The target is a BolA family transcriptional regulator from unclassified Pelagibacteraceae, possibly a single domain of it.

Target sequence: MDINQLSKKIENKLLNDTSIKNVKIIDNTYKHLKHNSHQKGKYHIKLEIKSEILKKTNRIQSNKVIYKILSEELKTDIHSLQISFI

Starting minibinder sequence: GKKSAKFRFKVEDFKIKVELELEGSFLAVRIWVKDGKNGLKAFEEELFNVEFFDEDDLDLIEELFEDLFEEDFGGDASDALKKARKAVEEILQ

Every structure and binding outcome described here is computed rather than measured.

## Round 1: position 26

Mutating F to L at position 26 improves predicted affinity. The phenylalanine, in the binder's third strand, rests against target L74, whereas the leucine finds no consistent partner. Elsewhere, the backbone of binder F43 gains a hydrogen bond to target R59, but binder R30 approaches the like-charged target K64, and binder D57 stops packing against target H79. These mixed changes do not readily explain the gain. The variant becomes the parent sequence.

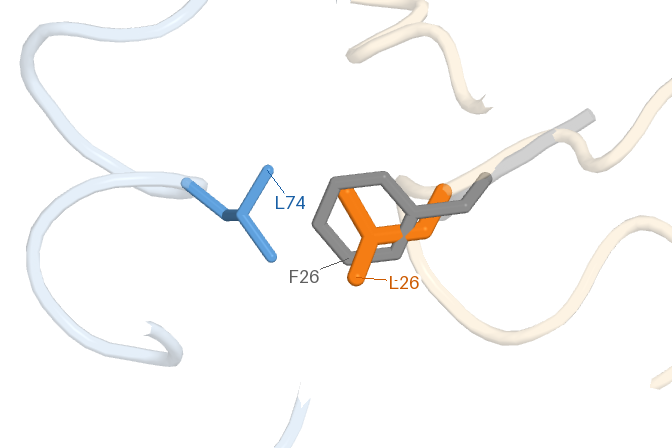
F to L at position 26 beside target L74, with the old side chain gray, the new one orange and target residues blue. The close-ups each come from a single predicted structure, whose polar contacts are dashed; some don't hold up in repeat predictions, and the text doesn't count them.

## Round 2: positions 45 and 52

Following E to K at position 45 and F to W at position 52, the modelled complex is far less stable. E45, in the fourth strand, hydrogen-bonds to target N63 and Y67, while the loop residue F52 only grazes target K42. The variant cannot be placed reliably on the target. Charge reversal or added bulk could be responsible, and neither mutation is kept.

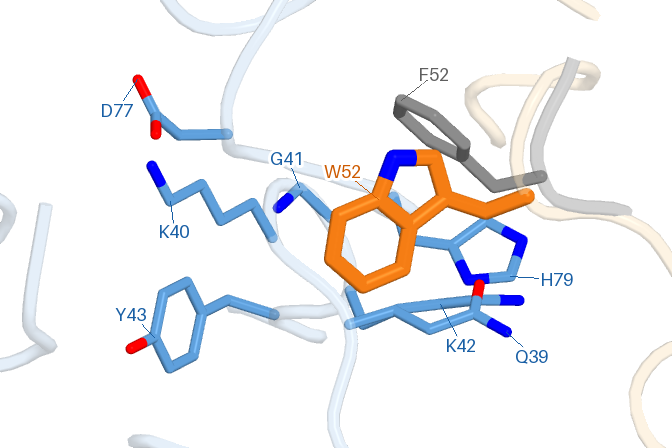
F to W at position 52, overlaid on the parent's pose near target K42, D77 and H79.

## Round 3: positions 15 and 47

Pairing K to I at position 15 with L to A at position 47 is likely an improvement. Neither residue at 15 engages the target consistently. In the fourth strand, A47 retains the leucine's contact with target Y67 and backbone hydrogen bond with target L81, but relinquishes target L74. Binder L26 now meets both Y67 and L74, and binder E21 forms a salt bridge with target K64. The smaller residue may let the sheet settle closer, although the two mutations cannot be separated. Both are carried forward.

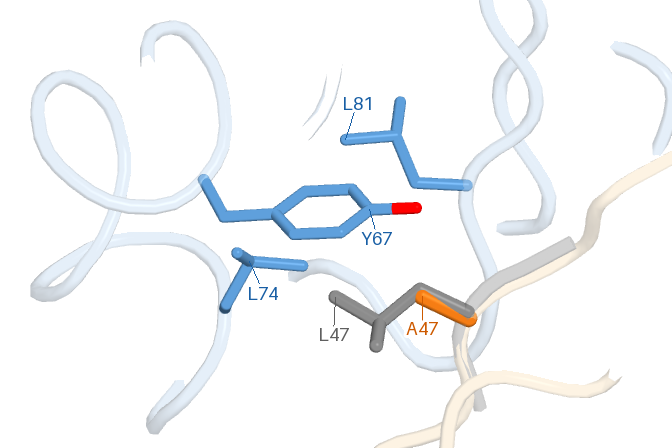
L to A at position 47, with target Y67, L74 and L81.

## Round 4: position 60

The variant with L to F at position 60 is predicted to bind much like the parent sequence. Both side chains reach from the binder's first helix to target H32 and H44, so the ring appears to add little. L60 stays.

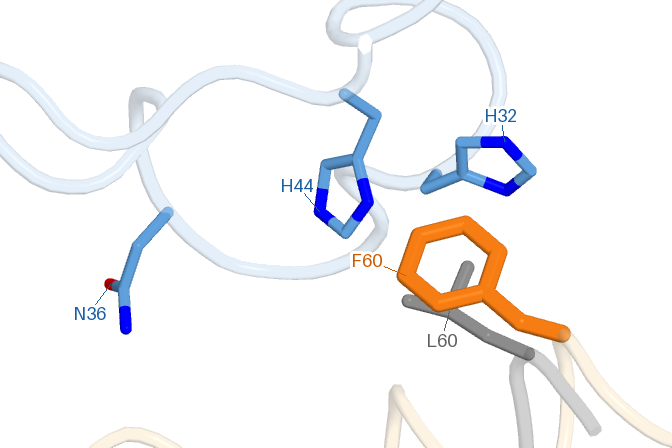
L to F at position 60, with target H32, N36 and H44.

## Round 5: positions 19 and 46

The binder receives E to A at position 19 and E to N at position 46, and predicted binding is impaired. Position 19, in the second strand, loses a faint contact with target I60, which binder W32 also leaves. N46 still touches target Q82 but exchanges the glutamate's hydrogen bond and packing at target S80 for a bond to the target L81 backbone. Binder E23 replaces E21 opposite target K64. Reduced packing at either site might explain the decline, and both mutations are dropped.

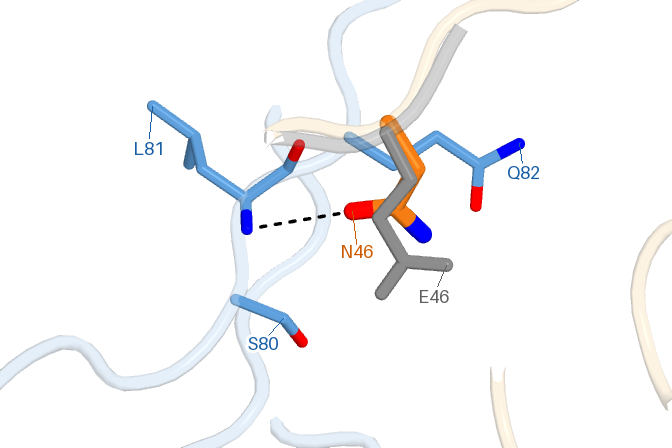
E to N at position 46, with target S80, L81 and Q82.

## Round 6: position 21

With E to S at position 21, computed binding stays about where it was. The second strand loses its salt bridge to target K64, while binder F43 and N49 gain packing against target I60 and H79, respectively. The bridge seems dispensable or compensated. The parent sequence stands.

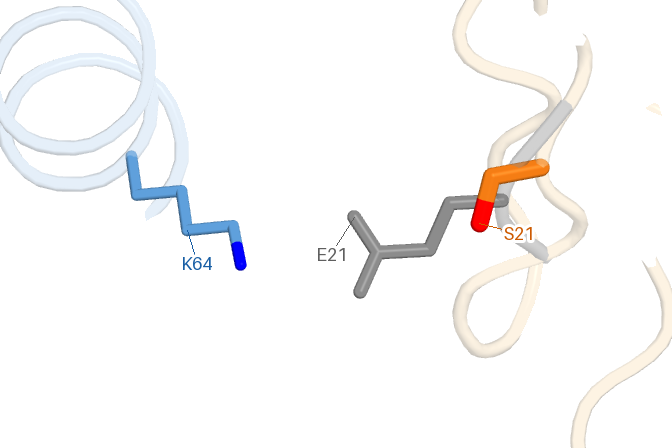
E to S at position 21, with target K64.

## Round 7: positions 56 and 63

Predicted affinity is essentially unaltered by D to S at position 56 with E to D at position 63, both in the first helix. S56 still meets target H35 but lacks the aspartate's hydrogen bond to the target N36 backbone. The shorter D63 gives up a bond to target H32, merely brushing it and K34. These bonds apparently contribute little, and neither mutation is adopted.

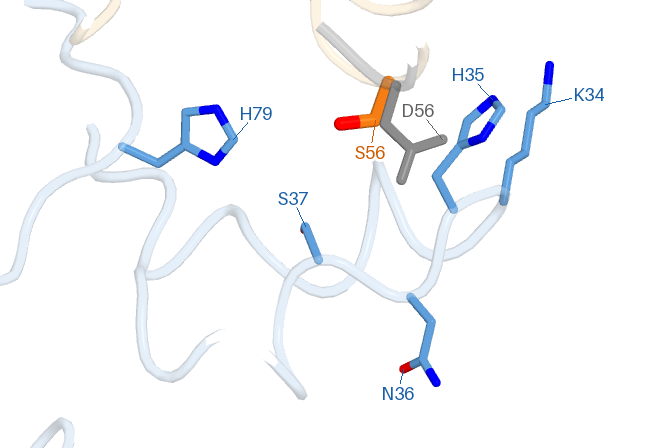
D to S at position 56, with target K34, H35 and N36.

## Round 8: positions 26 and 48

After L to W at position 26 and F to L at position 48, the predicted complex is much less stable. In the parent sequence, L26 lies against target Y67 and L74, and F48 against target S80; the variant has no dependable binding orientation. Tryptophan may crowd the hydrophobic patch, but an effect of L48 cannot be excluded. Both are discarded.

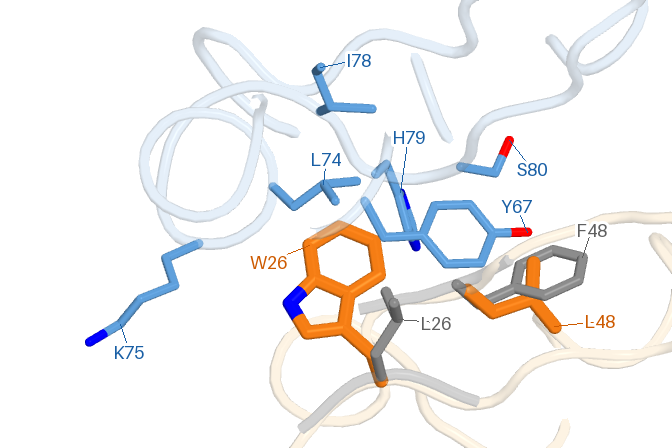
L to W at position 26 and F to L at position 48, overlaid on the parent's pose near target Y67, L74 and S80.

## Round 9: position 49

N to Y at position 49 is likely a wash. The fourth-strand asparagine hydrogen-bonds to the backbones of target L74 and K75 and pairs with target H79 through its own backbone. Tyrosine replaces these bonds with packing against L74 and K75, and binder D56 reaches target S37. The exchange seems roughly even, and N49 remains.

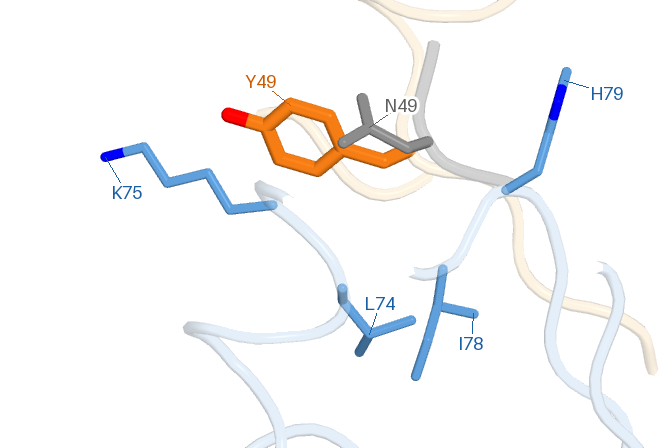
N to Y at position 49, with target L74, K75 and H79.

## Round 10: positions 30 and 48

The variant combining R to F at position 30 and F to I at position 48 is a stronger predicted binder than the parent sequence. R30, in the third strand, touches target I60 but carries its positive charge close to target K64. F30 removes that probable repulsion and covers both I60 and N63. I48 only skims target H79 and S80.

Binder A28 now meets target Y67, while binder E45 trades its bond to Y67 and packing on N63 for contact with target Q82 and a bond to the target I83 backbone. Binder F52 leaves target K42. This round cannot apportion the gain, and both mutations are retained.

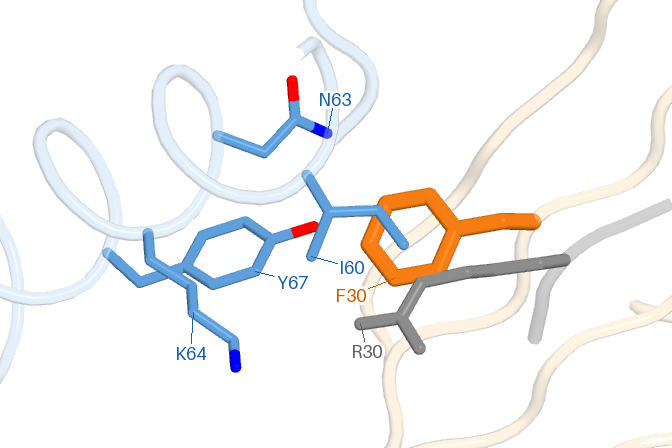
R to F at position 30, with target I60, N63, K64 and Y67.

## Round 11: position 46

Changing E to I at position 46 enhances predicted binding. Isoleucine forfeits the hydrogen bond to target S80 but keeps the packing against S80 and Q82. A β-branched side chain favors strand geometry and avoids the cost of partly burying a charge, which may outweigh the lost bond. I46 joins the parent sequence.

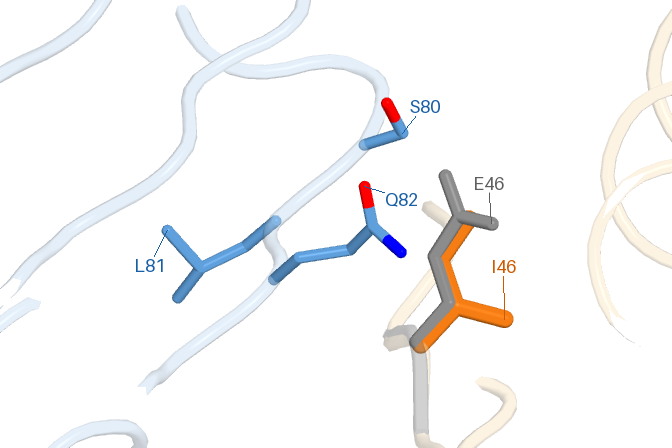
E to I at position 46, with target S80, L81 and Q82.

## Round 12: position 44

As for E to D at position 44, modelled binding hardly moves. This fourth-strand glutamate has no persistent partner in the parent sequence, and aspartate only brushes target Q82, so little seems to be at stake. E44 is kept.

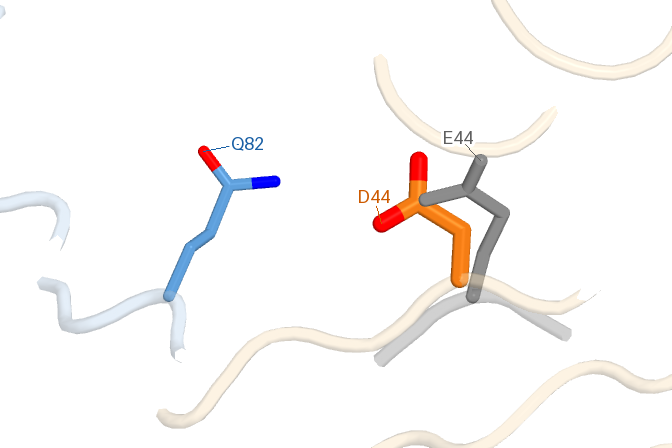
E to D at position 44, with target Q82.

## Round 13: position 48

Predicted affinity is compromised by I to F at position 48, a return to the starting residue. I48 lies against target H79 in the current parent, whereas phenylalanine shifts to target S80. Binder F52 gains target K42 and H79, and binder N49 bonds to the target K75 backbone, but binder L60 loses target H44. Isoleucine may better seat the strand and neighboring helix, and it stays.

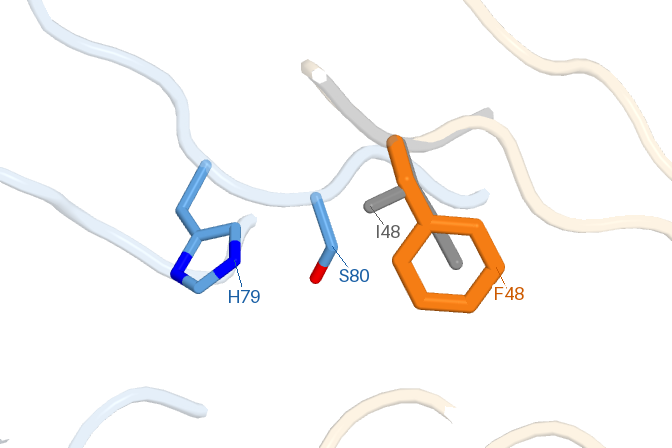
I to F at position 48, with target H79 and S80.

## Round 14: position 56

Following D to E at position 56, the computed complex is about equally stable. The longer side chain moves from target H35 to K34, again suggesting a tolerant site on the helix. The mutation is not adopted.

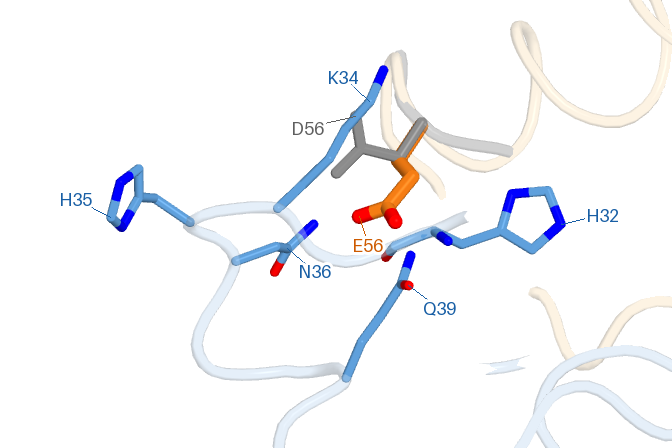
D to E at position 56, with target K34 and H35.

## Round 15: position 30

F to Q at position 30 is likely a major setback. Glutamine holds target I60 but loses N63. Binder A28 leaves target Y67, and binder E45 returns from target Q82 and I83 to its earlier contacts with N63 and Y67. Since glutamine is also uncharged, the value of F30 probably extends beyond avoiding repulsion to the broad nonpolar face it offers the target helix. F30 is retained.

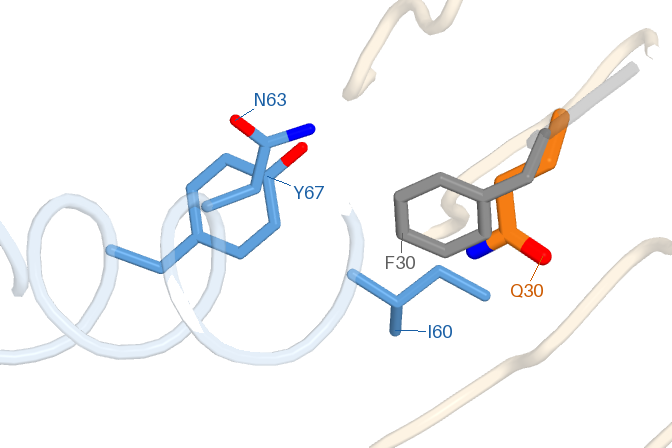
F to Q at position 30, with target I60, N63 and Y67.

## Round 16: position 9

The variant with F to V at position 9 differs little from the parent sequence in predicted binding. Neither residue at this first-strand position maintains contact with the target, which fits the outcome. F9 stays.

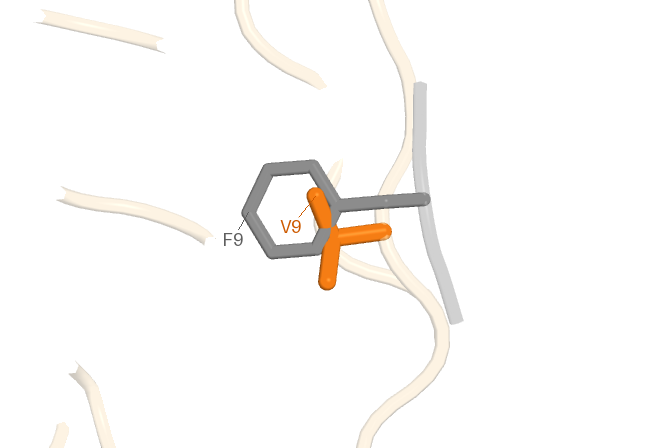
F to V at position 9, with no target residue close enough to draw.

## Round 17: positions 25 and 64

The mutations S to I at position 25 and L to V at position 64 have no net effect on predicted binding. I25 gives its loop a contact with target K75, whose backbone also gains a hydrogen bond from binder N49. In the first helix, V64 grazes target Q82 just as leucine does. The added contacts seem peripheral, and neither mutation is kept.

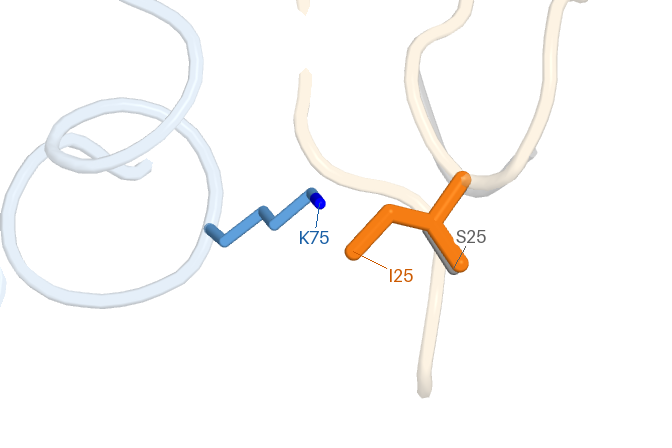
S to I at position 25, with target K75.

## The resulting design

The best design is that of round 11, which is predicted to bind far better than the starting sequence, with a confidently modelled interface. Its mutations leave I15, L26, F30, I46, A47 and I48.

Final sequence: GKKSAKFRFKVEDFIIKVELELEGSLLAVFIWVKDGKNGLKAFEEIAINVEFFDEDDLDLIEELFEDLFEEDFGGDASDALKKARKAVEEILQ

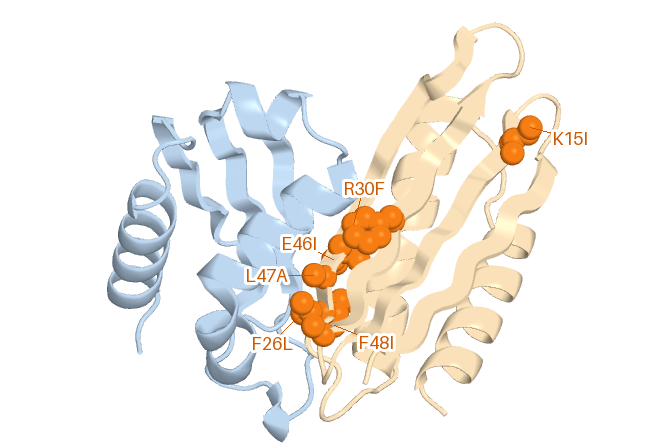
The final complex, with the target pale blue, the binder pale orange and side chains that differ from the start as orange spheres.

## What the predictions favor

The predictions favor a binder whose fourth strand extends the target's sheet, with A47 and N49 making backbone bonds to target L81 and H79. Along this strand they prefer isoleucine at 46, against target S80 and Q82, and at 48, against H79. Alanine suits 47, although it is tested only alongside I15, and E45 supplies hydrogen bonds to target N63 and the I83 backbone.

The adjoining target surface calls for nonpolar cover: binder F30 and W32 over I60, and the more modest L26 and A28 around Y67 and L74. Binder positions 21, 44, 56, 60 and 63 tolerate the substitutions tried.

The clearest choices to avoid are glutamine at 30, phenylalanine at 48 and probably a positive charge near target K64. The pairs K45 with W52, W26 with L48, and A19 with N46 are also disfavored, though no single member can be blamed. Overall, the models appear to reward well-fitted nonpolar side chains around the strand pairing more than polar contacts at its margins.